Q: How does a nanobody grip a site that mixes positively charged side chains, hydrophobic ones and a glycine-rich loop? The target is prophage MuMc02 baseplate assembly protein V from Megasphaera, or possibly one domain of it.

Target sequence: MATDIYKVLARCIRVGRVSSVDTANASARVTFPDHDDIVSAPLKVLMRGCKSAKDFWMPAVDDQVLCLFIADSGGKGSGAGYVLGTIYSTVDTPPGGGSRVLNVPDDLVINCGSLKVNAGGGDVTVNGISLVSHVHGGVSSGGSNTGKPQ

Starting nanobody: QVQLVESGGGLVQAGGSLRLSCAVSGRTSRVYAVGWFRQAPGKEREFVAGIERTDDDTYVADSAKGRFTISRDNAKNSVYLQMDSLKPEDTALYYCAAEVYITPGGFEAESDYNYWGQGTQVTVSS

A model of the two together, with the target as the first chain:
Amino acid sequence: MATDIYKVLARCIRVGRVSSVDTANASARVTFPDHDDIVSAPLKVLMRGCKSAKDFWMPAVDDQVLCLFIADSGGKGSGAGYVLGTIYSTVDTPPGGGSRVLNVPDDLVINCGSLKVNAGGGDVTVNGISLVSHVHGGVSSGGSNTGKPQ
Amino acid sequence: QVQLVESGGGLVQAGGSLRLSCAVSGRTSRVYAVGWFRQAPGKEREFVAGIERTDDDTYVADSAKGRFTISRDNAKNSVYLQMDSLKPEDTALYYCAAEVYITPGGFEAESDYNYWGQGTQVTVSS
């Protein structure tokens, strides 16, 4: 009676785990609990920017991911499948607290025309050294500026 | 590394029945779904019915709905197409095929099937 609608929903929106990643093609293969011996076709990973304004990020193997499957309703094509993002769980727990956290184990590369940080009375620190309040030793007071930071 | 062999084709009178079998061998644990396709002379190959290996999800094309039933026997690694109320327009070469990845195309997308049998002829006389 309503079997077709439940089949459609179950096939379109799924949570699974990343089995493998292909960084060059920005795709991942995913396993799902209802078919634990079988991997997906390559699913394209959703990005927030792909053309000149690129925003590149890939899930890791064993990440829990939300997937969207879109069938080709008008043709003989196989449709398209996407990874929409990763989901924290009881195993992969969030960092906690109230801060917005970007934790990048490898390099973070930021290419931009300028980088402005409005810290609202706060600071930028690198390994405990303050951008706003660091000092230079070995100098006396005078009318001149020091050299540039190094 | 999946092989499929069809059997059960033949000549039958209109209104009659046939049961096609698809024996699946090789790395059968990798099979997500098995589908039946057919190709009549002068026509493009079309989807008939499909079934998941581990679940009872089935799909039967509109042209065969109510007349054809797809089923499986996992102990024999076999999939069956029961064809009832056969019509002359069902005359075709019938193929089974295996899909080994979970894809968005459902059961009907021919390009999602990775391994194909050689086919078995079904002829329905008027």

A: Every structure and binding effect here is inferred by computation, not observed. Numbering runs sequentially along each chain rather than by an antibody scheme. At the start, CDR3 makes most of the contact: Y101 lies against target R29 and V39 to A41, while I102 forms backbone hydrogen bonds with target V39 and A41. Y32 in CDR1 and D57 in CDR2 reach the target helix carrying K7 and R11.

Q: The first candidate has P104→F and G105→F, in CDR3. Is that likely to harm binding?

A: No, it is predicted to help. P104 rests on target F69, G79 and A80, and G105 makes a backbone hydrogen bond to target S78. In their place, F104 meets target R11, R14, F32, H35 and F69, while F105 covers target V8, R11, C12 and F69 to A71. Binder D55 also gains a salt bridge to target R11. The rings probably bury surface that the small residues leave open, though neither can be credited alone. This becomes the incumbent, the design that candidates build on and are compared with.

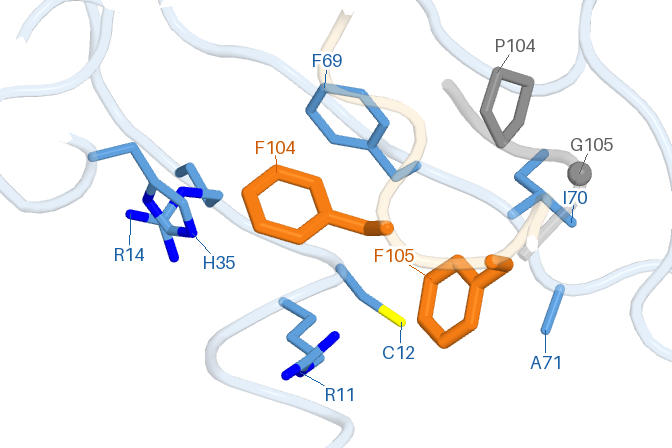
P104→F and G105→F near target R11, R14, H35 and F69, with the old binder laid onto the new pose, old side chains gray, new ones orange and target residues blue. Here and below, any dashes link polar atoms that lie close in one sampled model; only those that persist from model to model count as bonds in the text.

Q: Rank F104→A with F105→G against the incumbent. Which binds more strongly?

A: The incumbent, by a wide predicted margin. Both rings that contact target R11 and F69 are gone, and the candidate has no reliable placement. Alanine and glycine are presumably too small to substitute.

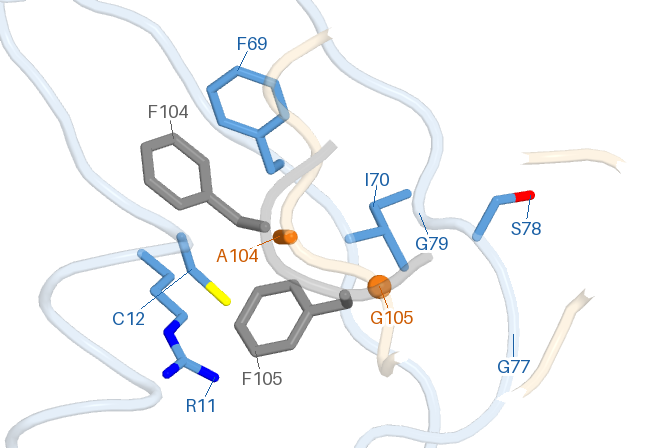
F104→A and F105→G, with target R11, C12, F69 and I70.

Q: Is a candidate with S29→N and A109→L a stronger binder?

A: No, it is predicted to be much weaker. S29 in CDR1 only grazes target I38, as A109 in CDR3 does target G77. The new binding geometry is uncertain, and such faint contacts do not explain the loss.

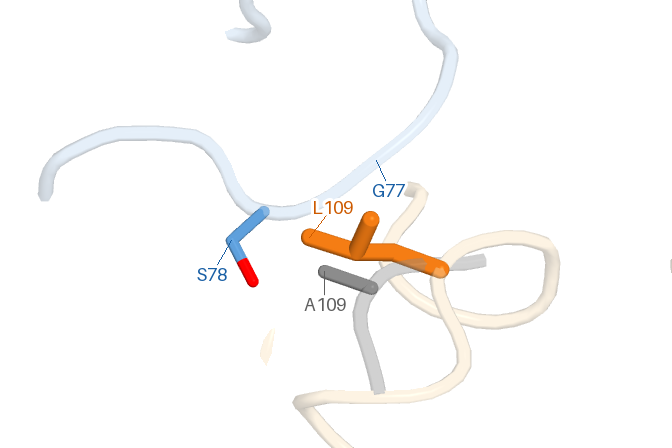
A109→L beside target G77 and S78.

Q: Do E52→Q, I102→M and T103→Y make the binder less effective?

A: Yes, far less in the prediction, with no dependable pose. E52 in CDR2 forms a salt bridge with target R11, which neutral glutamine cannot. I102 nestles against target H35 and I38 to S40, while T103 skims target A41 and F69. Lost charge, altered shape or added bulk could each be responsible.

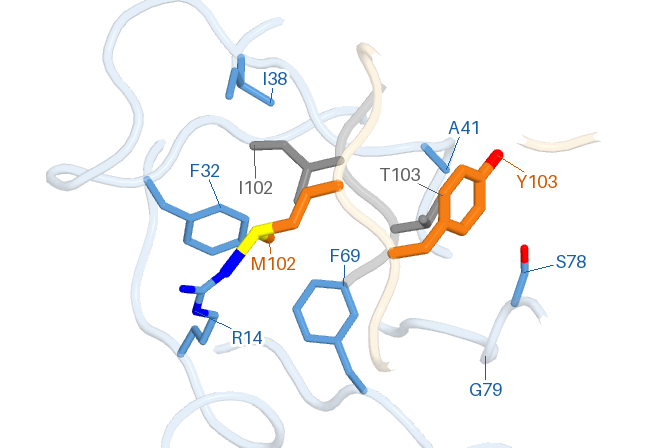
I102→M and T103→Y among target F32, I38, A41 and F69.

Q: Briefly, what is the expected effect of S29→R, V31→I and D57→F?

A: They are expected to enhance binding, and all three enter the incumbent. D57 pairs with target K7; F57 gives up that salt bridge but lies along target K7, V8 and R11. Binder positions 29 and 31 only brush target I38, before and after. Elsewhere, binder Y59 gains contact with target G74, while D55 loses a salt bridge to target K7 and D112 a hydrogen bond to target S78. A ring against valine and the carbon stems of lysine and arginine plausibly explains the gain, but that replacement is not isolated.

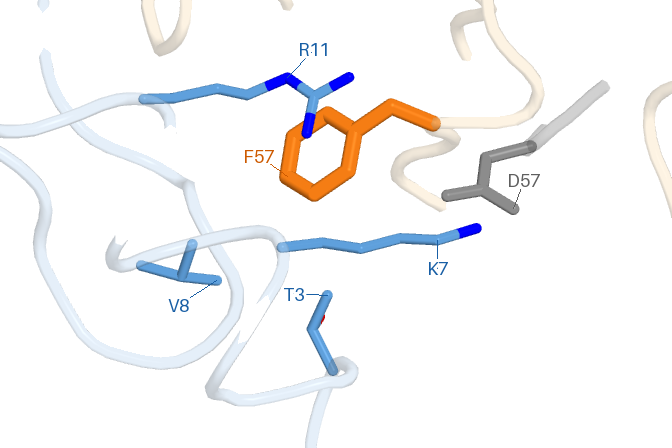
D57→F beside target T3, K7, V8 and R11.

Q: Does combining F57→D, F104→P and F105→G improve or worsen binding?

A: It greatly worsens predicted binding. The pose shifts, with D57 pairing again with target K7, P104 lying on target F69 and G79 to G81, and G105 bonding to the backbone of target S78. These restored contacts apparently cannot make up for three rings around target R11.

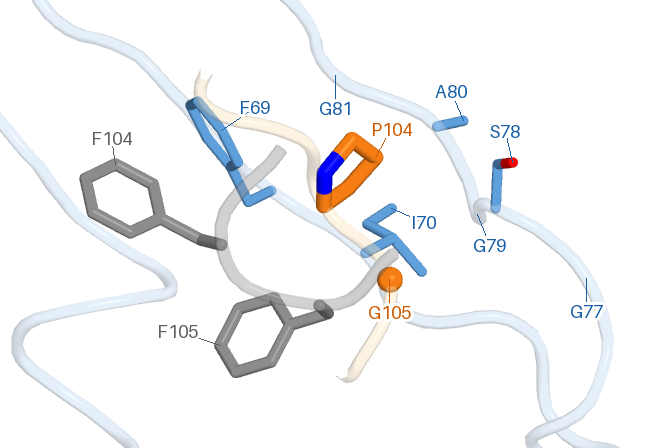
F105→G and F104→P, with target F69, I70 and G77 to G81.

Q: Is Y101→K with E108→P likely to be harmful?

A: Yes, it is predicted to be very harmful, and no clear binding mode emerges. In the incumbent's CDR3, Y101 spreads over target R29 and V39 to A41, and E108 leans on target K76. Lysine may be repelled by that arginine, or proline may distort the loop.

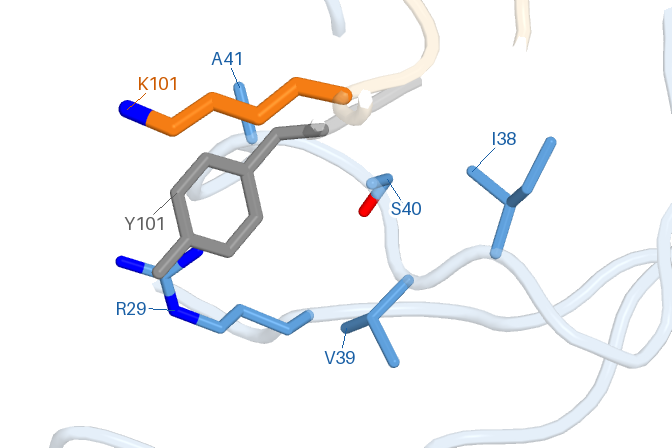
Y101→K near target R29 and I38 to A41.

Q: Which binds more strongly, the incumbent or a candidate with Y59→I, F104→V and F105→L?

A: The incumbent is modelled as far stronger. Its Y59, in CDR2, lies against target G74 and G75, and both phenylalanines contact target R11 and F69. The candidate cannot be placed with confidence. All the new residues are hydrophobic, which suggests that size or ring shape matters at one or more of these positions.

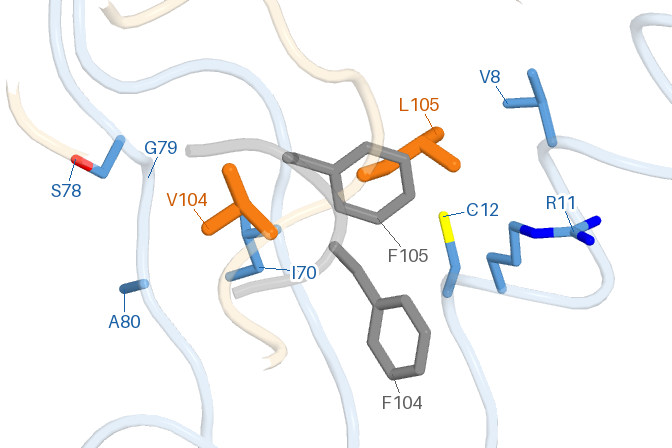
F105→L and F104→V, with target V8, R11, C12 and I70.

Q: Do E52→L and E108→Q give a stronger binder?

A: No, a much weaker one is predicted. L52 hardly reaches target R11, so that salt bridge is lost, and binder position 108 moves from target K76 to G75. F104 also trades target R14 and F32 for C12 and A71. The missing charge pair is a reasonable suspect, though both replacements remove an acid near a basic target residue.

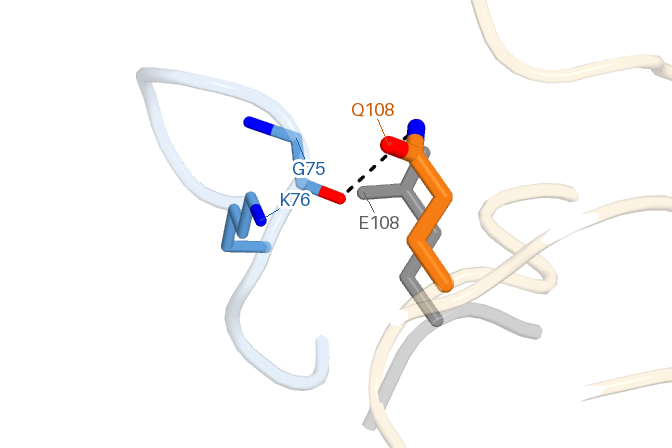
E108→Q beside target G75 and K76.

Q: Does E52→W alone make the binder less effective?

A: Yes, computed binding falls sharply, and the pose is unresolved. Tryptophan cannot reproduce the salt bridge to target R11, and its bulk may add to the damage.

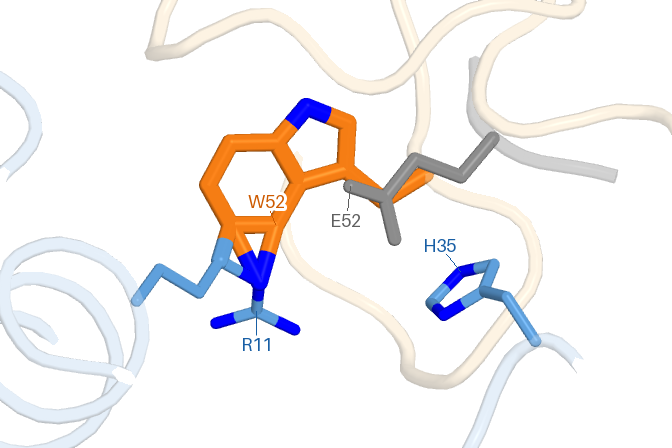
E52→W with target R11 and H35.

Q: What effect is expected from Y32→F?

A: It is expected to enhance binding, so it joins the incumbent. The CDR1 tyrosine contacts target H35, whereas phenylalanine reaches both H35 and I38. Salt bridges also appear from binder R29 to target D36 and from binder D55 to target K7, although Y59 leaves target G74. Dropping the hydroxyl may let the ring settle against the isoleucine and the nearby loops adjust.

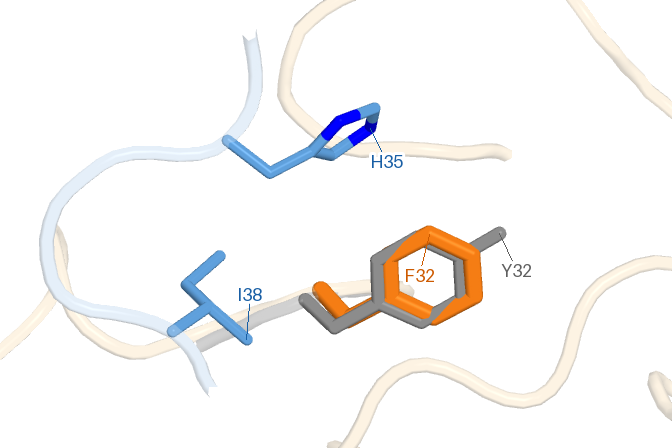
Y32→F beside target H35 and I38.

Q: Does T103→P improve or worsen binding?

A: It worsens predicted binding severely, leaving no trustworthy pose. T103 makes only glancing contact with target A41 and G79, so contacts offer little explanation. Proline restricts the backbone and removes an amide hydrogen, which might misalign the neighbouring I102 and F104.

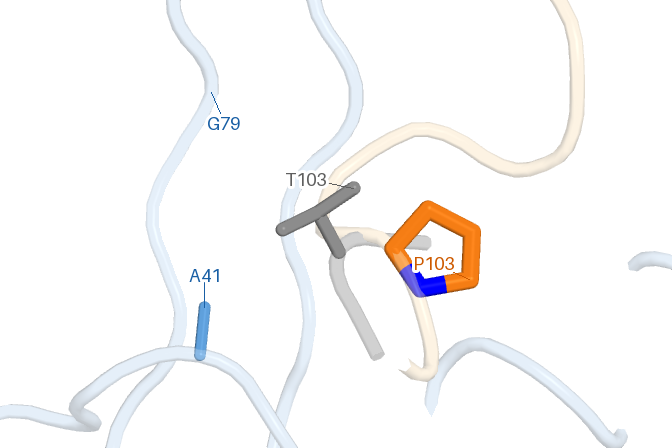
T103→P near target A41 and G79.

Q: Are R29→S and F104→I together likely to hurt?

A: Yes, a large loss is predicted. Serine cannot keep the salt bridge to target D36, and branched isoleucine lacks the flat face that F104 offers target R11, R14, H35 and F69. The new arrangement is uncertain, and either replacement could contribute.

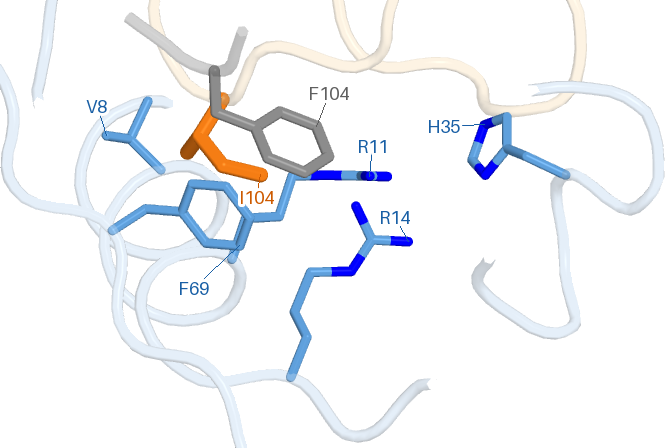
F104→I among target V8, R11, R14, H35 and F69.

Q: How does F57→D with F104→Y rank against the incumbent?

A: The incumbent is predicted to bind far more strongly. Y104 keeps the ring's contacts and adds hydrogen bonds to target R14 and D34. D57 pairs with target K7 but abandons V8 and R11. Binder R29 also loses target D36, and binder F32 loses target I38. The new polar bonds apparently do not compensate, but the cost could lie in removing F57, accommodating the hydroxyl, or both.

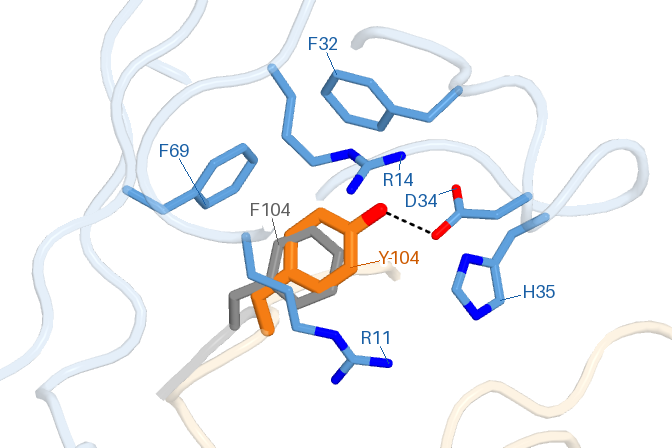
F104→Y with target R11, R14, F32, D34, H35 and F69.

Q: Is the F104→A candidate a stronger binder?

A: No, it is computed to be much weaker, with no well-defined pose. A methyl group can hardly span target R11, R14, H35 and F69 as the ring does. As the only replacement, it shows that the prediction depends on F104 even with F105 present.

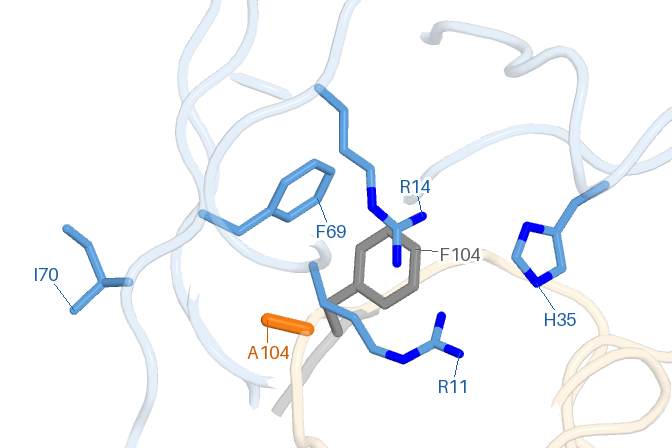
F104→A among target R11, R14, H35, F69 and I70.

Q: Do R29→S, D55→T and F104→I leave the binder less effective?

A: Yes, far less, according to the prediction. They remove the charges that pair with target D36, K7 and R11, along with the ring against target H35 and F69. No convincing complex results, and the three effects cannot be separated.

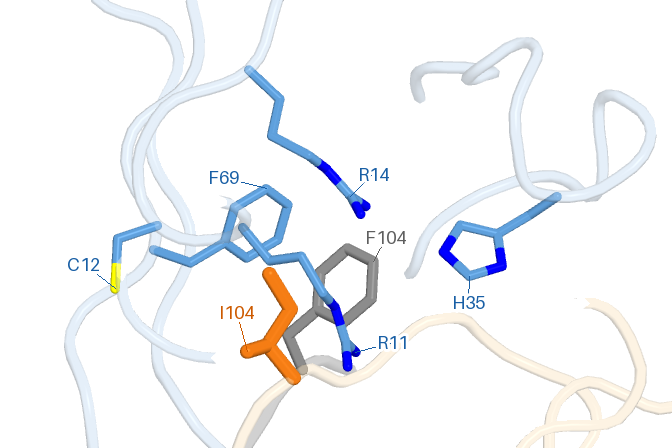
F104→I with target R11, C12, R14, H35 and F69.

Q: Which design is best overall?

A: The incumbent, carrying S29→R, V31→I, Y32→F, D57→F, P104→F and G105→F. It is predicted to bind far better than the start, with moderate confidence in the modelled interface.

Final sequence: QVQLVESGGGLVQAGGSLRLSCAVSGRTRRIFAVGWFRQAPGKEREFVAGIERTDDFTYVADSAKGRFTISRDNAKNSVYLQMDSLKPEDTALYYCAAEVYITFFGFEAESDYNYWGQGTQVTVSS

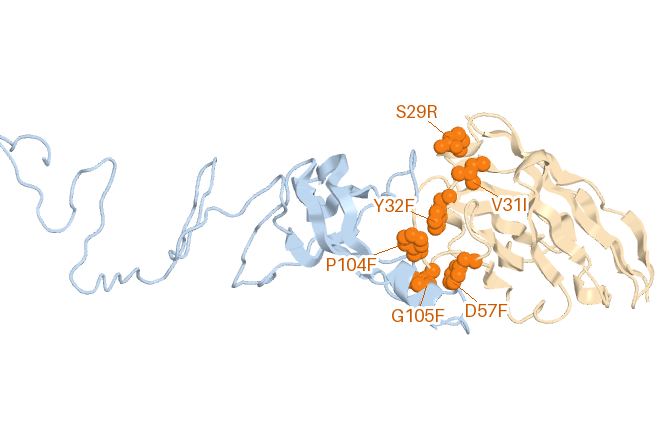
The whole final complex, with the target pale blue, the binder pale orange and side chains that differ from the start as orange spheres.

Q: What does this target want from a binder?

A: The predictions favor aromatic rings around the target's K7 to C12 helical stretch and F69, supplied by binder F57, F104 and F105. Of these, F104 has the clearest individual support. Binder position 32 does better with phenylalanine than tyrosine against target H35 and I38. Binder Y101 and I102 cover target V39 to A41, combining nonpolar contact with the backbone hydrogen bonds of I102.

Around that core, the favored design matches charges: binder E52 with target R11, binder D55 with target K7 and R11, and binder R29 with target D36. The predictions argue against shrinking the rings, replacing E52 with an uncharged residue or putting proline at binder position 103, although several of these lessons rest on combined replacements. Nor do they reward new polar bonds that come with a loss of aromatic packing.